# Reading an antibody interface on a DNA ligase

Target, an ATP-dependent DNA ligase from Citreimonas salinaria (possibly a single domain): MAKSLALTYQPGKRAMLKYKVWKTADCVLGGIYHKKGTRSLDFLLLGLYDGEGLLHYVGRARIPTGGEAMGGILEQLAGEGGFTGRRPGSKDRWSGAERDYVPLRPLIVAEVSTELVSADFMRHGARVLRIRQDKNPDDCSIDQIR

Starting antibody Fv: VH: EVQLQQSGPVLVKPGASVKISCKASGYTFTKYQMHWVRQSNGKSLEWIGRILPKRGLTSYKHNFKDKASLTVDKSSSTAYMELHSLTSEDSAVYYCARNLFGYWGQGTTLTVSS VL: QAVVTQESALTTSPGETVTLTCRSSTGAITTSNQVNWVQEKPDHLFTGLIAGTTNRLPGVPARFSGSLIGDKAALTITGAQTEDEAIYFCALYLGLPWVFGGGTKLTVL

Backbone model:
């Protein structure tokens, strides 16, 4: 179950009361998207394991500012493995074109924050907080976001 | 008490392969990654790679991906590193270290000489 | 091809505060990086001191602390003791490879 970061209440407004719950999760990097037509890194594709050991695509995160060096390192992880459950494959929202991704061997854990999860998916994307050297990728359970 | 006990020193000729062992005790072997590091000329440390013992997944520094092969035997809580196609440049002291580098083996001296 | 640079040698005295630094050729070390500190004593006796830049490992004396100072990672020994004479390595985690610095020989006189 993802850990709630904050709840805010905004008194005095006539608008509907809003609660934002930021959750954190330790996710495995299961793939990347490159920027269209380049080898520049665009998104990290996040995975979590179910109880049967399948790695599901659960969201994406933009590369943090200053993270350009990661692209070369991540390309060395490209290959077999990656997502074995739900996979990235949704078409580009505006063009309808299918967007290919590069699968990564599931060896890197990133702690991320996200504000909205539904149907085991980070609907508004995620922000990378840090790379976790202390977490075993095999222990990154989908229960963190349920 | 966490201990990592490595196999003894090895002397081999160029072109050989060797397999170095690292027996872990005092903790749950499958809960921690195992790293391998070498120290050349008693000076700098060079990270070789790591293995996740539960599923056996490995990653290597680029220049070691064809040089080293990491495996584990979960039933004996033992990690192994096999080094291939040895040359004199591979002479070094090789260490296993548990993730976070808090606990290290005693080192295995490898000498490659013709 | 990242290079991690440390002072080659430092000398201090018992009771003094000494700071060792760790610098990356790839740019500033920030909170998004992870830096570990390892101590080597004679006869290849390695132990870990700090993980995740600031987190003291179990059993490590409180005089050891890790931090970021400017664009570098730092290991500070507050009140150095004679048994702290050793070689200290930093290790920078770059997402896949760990890159070790060349080590700092600390002499305590």
């Amino acid at each position: 179950m993802a850990k709630s970061l904050a709840l805010t209440y905004q008194p005095g407004k006539r608008a509907m009361l809003k609660y934002k719950v930021w959750k954190t999760a330790d996710c495995v990097l299961g793939g990347i998207y490159h920027k269209k037509g380049t080898r520049s890194l665009d998104f990290l594709l996040l995975g979590l394991y179910d109880g049967e050991g399948l790695l599901h695509y659960v969201g994406r995160a933009r590369i943090p500012t200053g993270g350009e060096a990661m692209g070369g390192i991540l390309e060395q992880l490209a290959g077999e493995g990656g997502f074995t459950g739900r996979r990235p494959g949704s078409k580009d929202r505006w063009s309808g074109a299918e967007r290919d991704y590069v699968p990564l061997r599931p060896l890197i854990v990133a702690e991320v924050s996200t504000e909205l999860v539904s149907a085991d998916f980070m609907r508004h994307g995620a922000r990378v907080l840090r790379i976790r050297q202390d977490k075993n990728p095999d222990d990154c359970s989908i229960d963190q976001i349920r | 008490e966490v201990q990592l006990q490595q196999s003894g020193p090895v002397l081999v000729k160029p072109g050989a392969s060797v397999k170095i062992s690292c027996k872990a005790s005092g903790y749950t072997f499958t809960k921690y990654q195992m790293h391998w590091v070498r120290q050349s000329n008693g000076k700098s440390l060079e990270w070789i790679g790591r293995i996740l013992p539960k599923r056996g997944l490995t990653s290597y520094k680029h220049n070691f991906k064809d040089k080293a092969s990491l495996t584990v035997d979960k039933s004996s809580s033992t990690a192994y590193m096999e080094l291939h196609s040895l040359t004199s440049e591979d002479s070094a002291v090789y260490y296993c270290a548990r993730n976070l580098f808090g606990y290290w083996g005693q080192g295995t001296t490898l000498t490659v000489s013709s | 091809q990242a290079v991690v640079t440390q002072e080659s040698a430092l000398t201090t005295s018992p009771g003094e505060t000494v700071t060792l630094t760790c610098r990356s050729s790839t740019g500033a070390i920030t909170t998004s990086n992870q830096v570990n500190w390892v101590q080597e004593k004679p006869d290849h006796l390695f132990t870990g001191l700090i993980a995740g830049t600031t987190n003291r490992l179990p059993g490590v004396p409180a005089r050891f602390s890790g931090s970021l100072i400017g664009d570098k990672a730092a290991l500070t020994i507050t009140g150095a003791q004679t048994e702290d004479e050793a070689i200290y390595f930093c290790a920078l985690y770059l997402g896949l490879p760990w890159v070790f610095g060349g080590g700092t020989k600390l002499t305590v006189l």

Residues are numbered sequentially along each chain. Antibody residues are marked heavy or light, and all others belong to the target. The structures and the changes in binding both came from computational prediction, not measurement.

The starting site centered on the target's stretch from I131 to D138. Heavy N99 and light Q34 and N36 formed hydrogen bonds with Q133, while heavy R55 made a salt bridge with D138. CDR-H2 also lay against the R105–L107 loop, and light CDR-L3 reached the helical residues I73 and L77. Each mutant was compared with the parent sequence, the best design up to that point.

## Around Q133 and its neighbors

With heavy T58V, N99D and L100I and light G52I combined, predicted binding suffered. Heavy T58 had bonded to R105 through its backbone, heavy N99 had bonded to the Q133 backbone, heavy L100 had rested on Q133 and D134, and light G52 had grazed Q133. The mutant could not be placed reliably on the target, so the cause remained unknown, and the parent sequence stood.

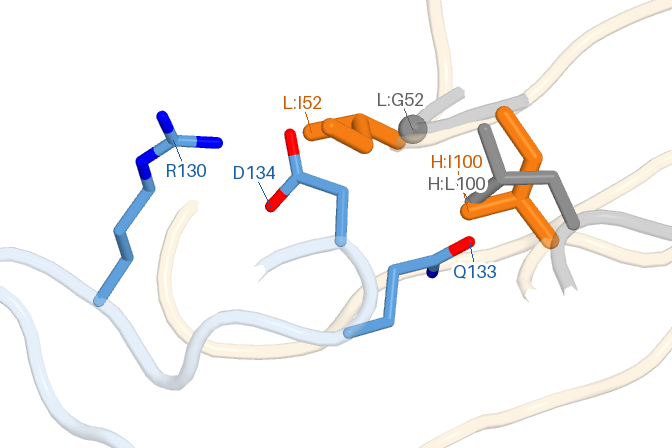
Heavy L100I and light G52I near R130, Q133 and D134, with old side chains gray, new ones orange and target residues blue. Each close-up shows one of several predicted models, with close polar atoms joined by dashes; the text counts only contacts that most of the models share.

The light S32Y and Q34P mutant was predicted to gain a great deal of affinity. In CDR-L1, the serine had only brushed I131, whereas the tyrosine spread across P64, G66, G67, V128, R130 and I131 and bonded to the V128 backbone. Light P34 gave up glutamine's hydrogen bonds to I131 and Q133, but light T31 now packed on R130 and paired its backbone with that of I131. The broader contact probably outweighed the lost bonds, although neither mutation was tested alone. Both entered the parent sequence.

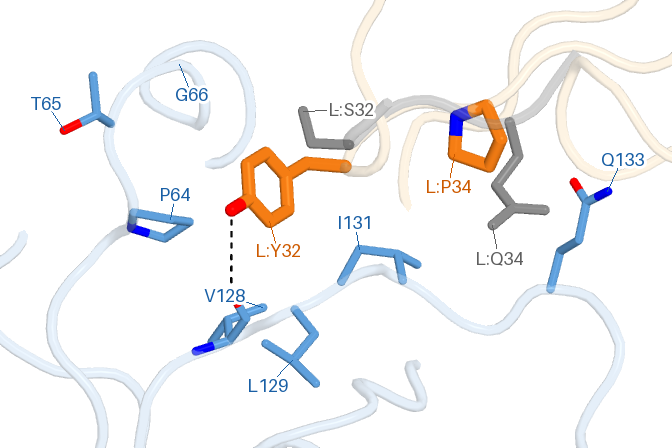
Light S32Y and Q34P beside P64, G66, V128, I131 and Q133.

In silico, heavy L52F with light T31S left affinity about the same. The larger ring in CDR-H2 kept P137 but exchanged L107 for N136, and neighboring contacts with Y49, P106 and D138 were lost. Light S31 preserved all of threonine's contacts, suggesting that the methyl group was dispensable. Neither mutation was retained.

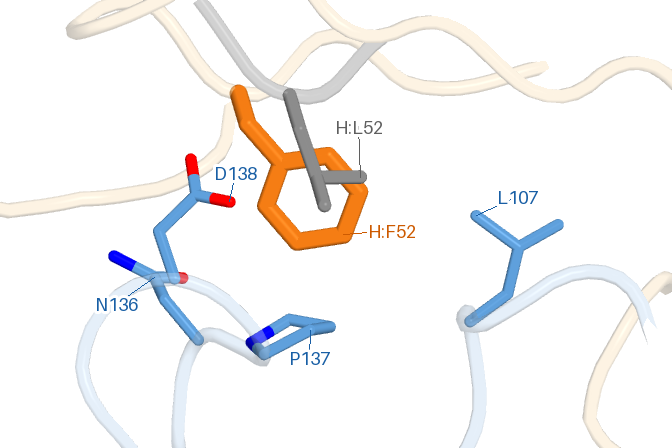
Heavy L52F among L107, N136, P137 and D138.

Heavy L100P, in CDR-H3, strengthened predicted binding and joined the parent sequence. Leucine had packed on Q133 and D134, and proline kept only D134, so added contact could not explain the gain. Proline restricts the backbone and may have held the loop in a favorable shape.

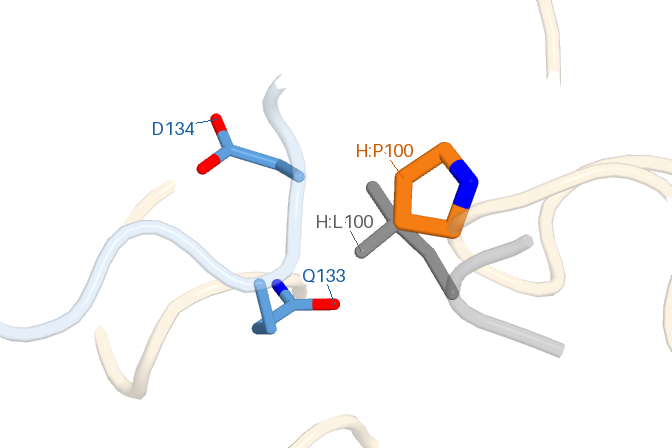
Heavy L100P next to Q133 and D134.

## The edge from N136 to D139

After heavy Y32H, computed affinity was essentially the same. Either ring at this CDR-H1 position only skimmed N136, so there was apparently little to gain or lose. Tyrosine stayed.

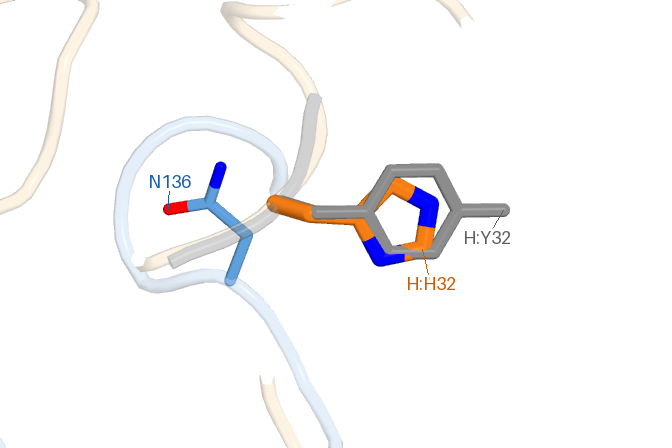
Heavy Y32H near N136.

When heavy R55K, L57I and N99A were combined with light Y93T, predicted binding suffered badly. Heavy K55 still touched D138 but lacked arginine's salt bridge and its packing on Y49. Heavy I57 left P106 and L107, heavy A99 could not reproduce the bond to the Q133 backbone, and the small light T93 no longer covered I131 and Q133. A new salt bridge from heavy K54 to D139 was among the gains that failed to compensate. With several anchors lost together, no single mutation could be blamed, and all were discarded.

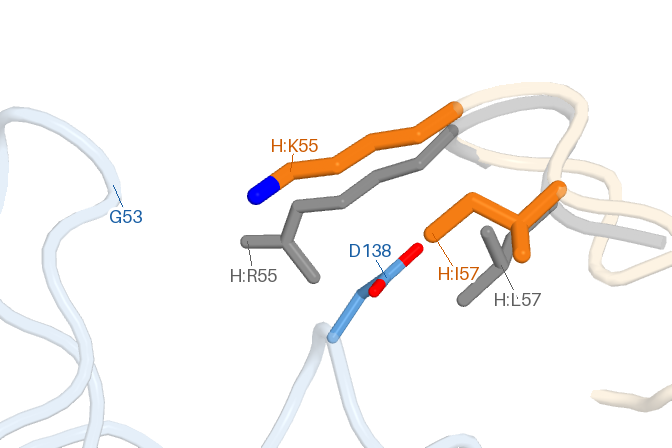
Heavy R55K and L57I near G53 and D138, with the old binder laid onto the new pose.

## The light chain between the helix and I131

The light L96P mutant was expected to keep roughly the parent's affinity and was not adopted. Leucine in CDR-L3 had packed on Q76 and L77, while the shorter proline only grazed these and I73. Close packing on that part of the helix seemed to contribute little.

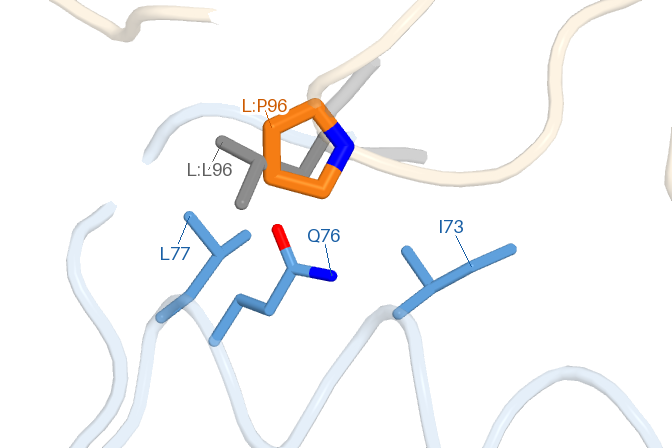
Light L96P facing I73, Q76 and L77.

In silico, light L94I made no appreciable difference to affinity. Both isomers packed on I73, which evidently accepted either branching pattern. Leucine remained.

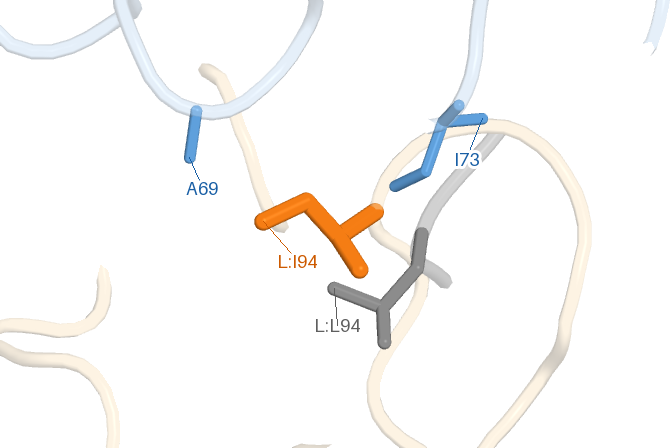
Light L94I beside A69 and I73.

Heavy Q33I and light T31D, in the first CDR of each chain, strengthened predicted binding. Heavy I33 packed on N136, where glutamine had made only glancing contacts. Light D31 lost a hydrogen bond to the L129 backbone but still packed on R130 and paired with the I131 backbone. An acid might suit the positive R130, yet no salt bridge appeared, and firmer packing on N136 was also a plausible cause. Both mutations were carried forward.

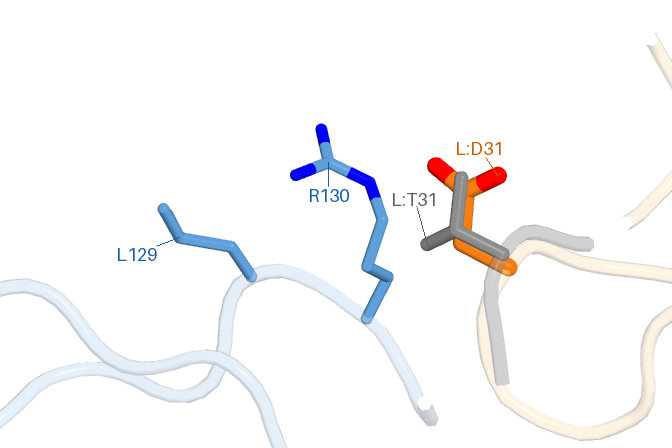
Light T31D near L129 and R130.

After heavy P53T and light L96P, P97L and W98S, computed affinity was higher. Light P96 now packed on L77, L107 and I108 instead of Q76 and L77. Removing the light W98 ring sacrificed packing on Q133, and heavy position 53 and light position 97 made no lasting contact before or after. Hydrogen bonds formed from heavy R50 to the L107 backbone, from the heavy R55 backbone to D138, and from heavy N99 to Q133. Since light L96P alone had been neutral, the accompanying mutations probably let the loops settle differently. The whole set entered the parent sequence.

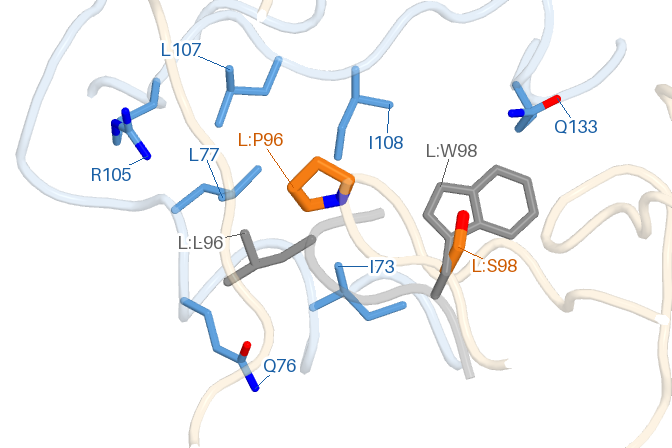
Light L96P and W98S near L77, L107, I108 and Q133.

As for light D31L, predicted binding was largely unaffected, and aspartate stayed. Leucine kept both the packing on R130 and the backbone bond to I131. Negative charge therefore seemed unnecessary here, which pointed tentatively to heavy Q33I as the source of the earlier paired gain.

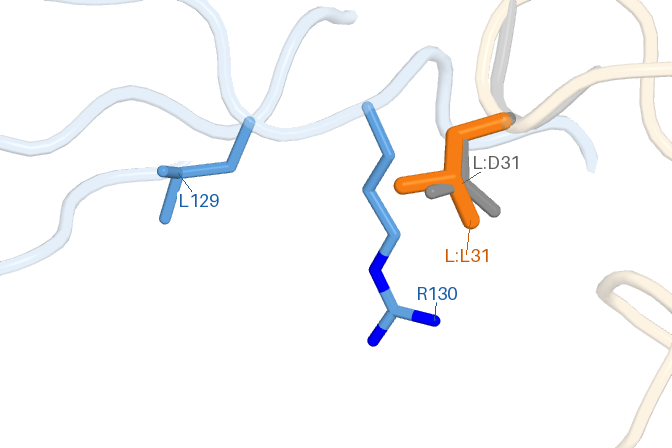
Light D31L alongside L129 and R130.

The light Y93F and G95A mutant was predicted to hold about the same affinity. Phenylalanine covered I131 and Q133 as tyrosine had, suggesting that the hydroxyl was dispensable. Alanine turned a faint contact with I108 into packing, without evident benefit. The parent sequence was unchanged.

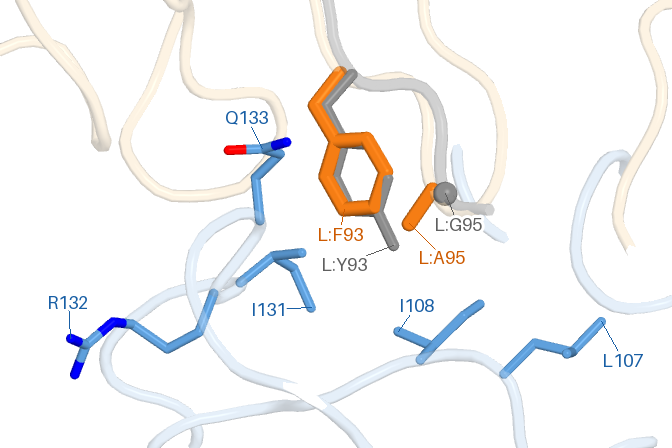
Light Y93F and G95A near I108, I131 and Q133.

In silico, light Y32L left affinity much as it was. Leucine lost the ring's contacts with G66, G67, V128 and R130 but kept P64 and I131. Covering these nonpolar residues may have been the main role of the position. Tyrosine was retained.

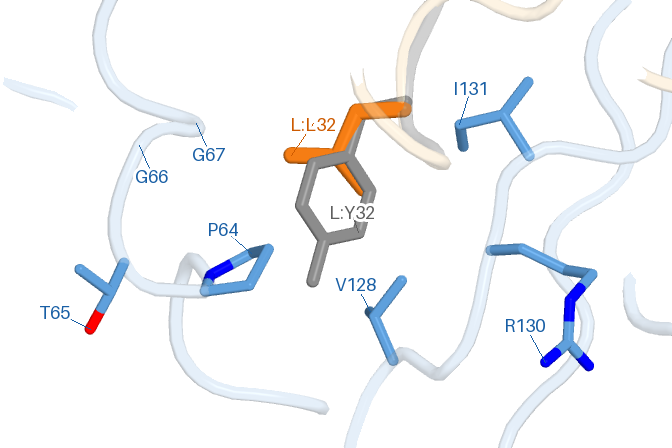
Light Y32L against P64, G66, G67, V128, R130 and I131.

## Across the heavy and light contacts

Heavy I33E and G102D with light P34Q and P96L, spread over both chains, greatly weakened predicted binding. Heavy E33 lost the packing on N136, and light L96 left L107 and I108 for Q76, keeping L77. Light Q34 regained its bond to the I131 backbone, but heavy N99 lost a bond to Q133. Heavy position 102 had no stable contact in either form. Adding acids to a binder facing D134, D138 and D139 may have hurt, though the effects could not be separated. The mutant was set aside.

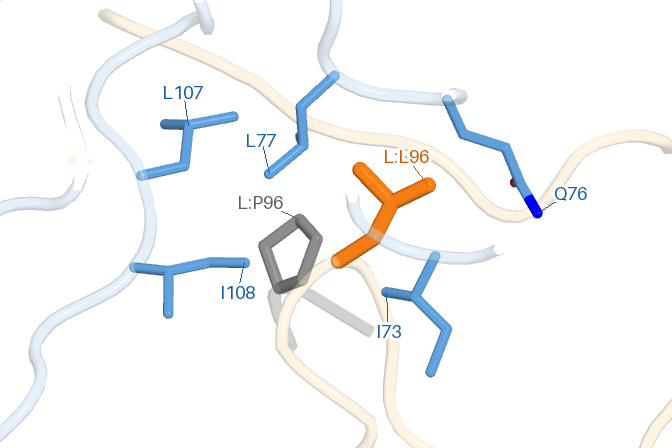
Light P96L among Q76, L77, L107 and I108.

After heavy H35S and light Y32F, computed affinity was far lower. Heavy S35 lost histidine's slight contact with Q133. Light F32 kept P64, G67 and I131 and reached M70, but left G66, V128 and R130. Heavy-chain contacts around N136, D138 and P106 also shifted. Because leucine had been tolerated at light position 32, the missing hydroxyl was an unlikely explanation. Heavy H35 may have supported the surrounding loops, but its mutation was never tested alone. Neither change was kept.

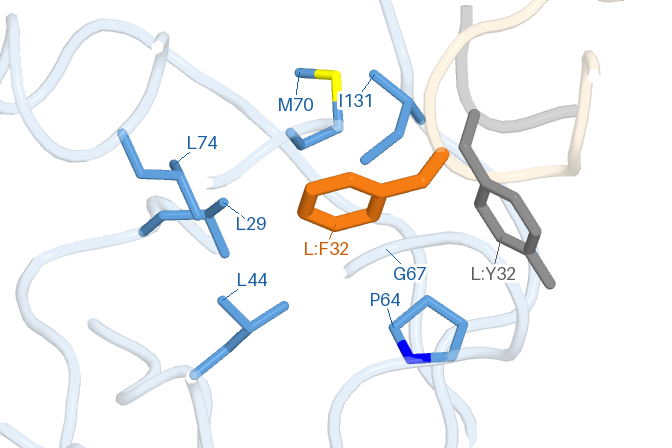
Light Y32F near P64, G67, M70 and I131.

With heavy K31L and Y32I and light Y32R and L97Y, predicted binding suffered severely. Heavy L31 kept its backbone bond to N136 but lost lysine's salt bridge with D139, while heavy I32 still only skimmed N136. Light R32 retained just P64 and I131, placing a charge against nonpolar residues, and heavy P100 left D134. Light Y97 gained packing on I73 and a bond to Q76. Either change in charge could have contributed to the loss, and the parent sequence stood.

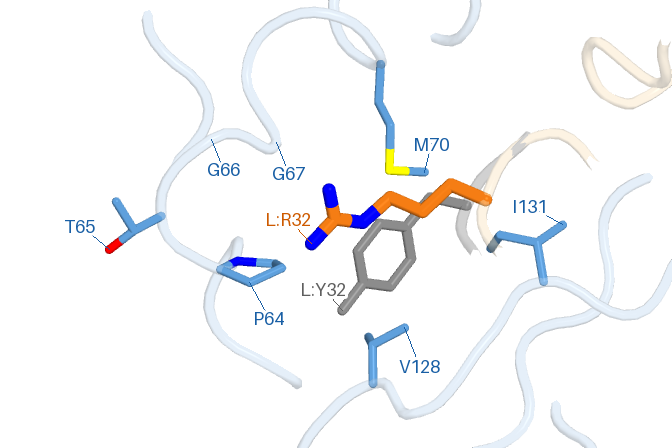
Light Y32R beside P64, G66, G67, V128 and I131.

## The assembled interface

The best design carried heavy Q33I, P53T and L100P and light T31D, S32Y, Q34P, L96P, P97L and W98S. It was predicted to bind far better than the starting antibody, with a confidently modelled interface.

Final sequence: VH: EVQLQQSGPVLVKPGASVKISCKASGYTFTKYIMHWVRQSNGKSLEWIGRILTKRGLTSYKHNFKDKASLTVDKSSSTAYMELHSLTSEDSAVYYCARNPFGYWGQGTTLTVSS VL: QAVVTQESALTTSPGETVTLTCRSSTGAITDYNPVNWVQEKPDHLFTGLIAGTTNRLPGVPARFSGSLIGDKAALTITGAQTEDEAIYFCALYLGPLSVFGGGTKLTVL

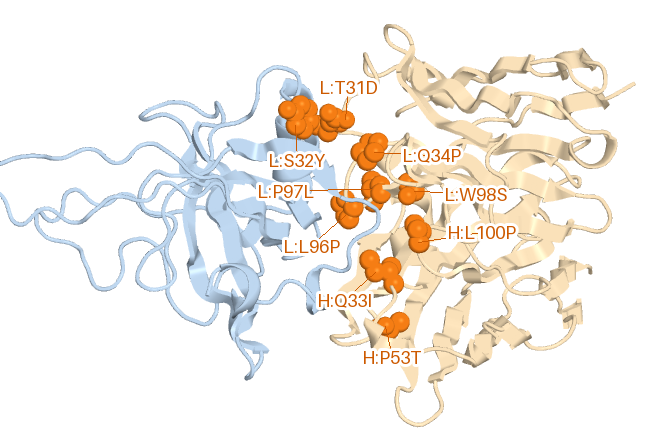
The final complex, with the target pale blue, the binder pale orange and side chains that differ from the start as orange spheres.

The predictions favored a sizable nonpolar surface over P64 and I131, supplied by tyrosine or leucine at light position 32. Beside it, light position 31 provided a backbone bond to I131 and tolerated varied side chains. Around Q133 and D134, they favored hydrogen bonding from heavy N99 and light N36, an aromatic ring at light position 93, and proline at heavy position 100.

The acidic edge appeared to want positive partners, heavy R55 for D138 and heavy K31 for D139, with heavy I33 packed on N136. The patch from P106 to I108 suited nonpolar side chains at heavy positions 52 and 57, together with light P96 in its altered loop.

The changes to avoid were seen only in combinations, so each remained suspect rather than proven. They included removing those salt bridges, replacing heavy N99 or H35, shrinking light Y93, adding acids at heavy positions 33 and 102, and placing a charge at light position 32.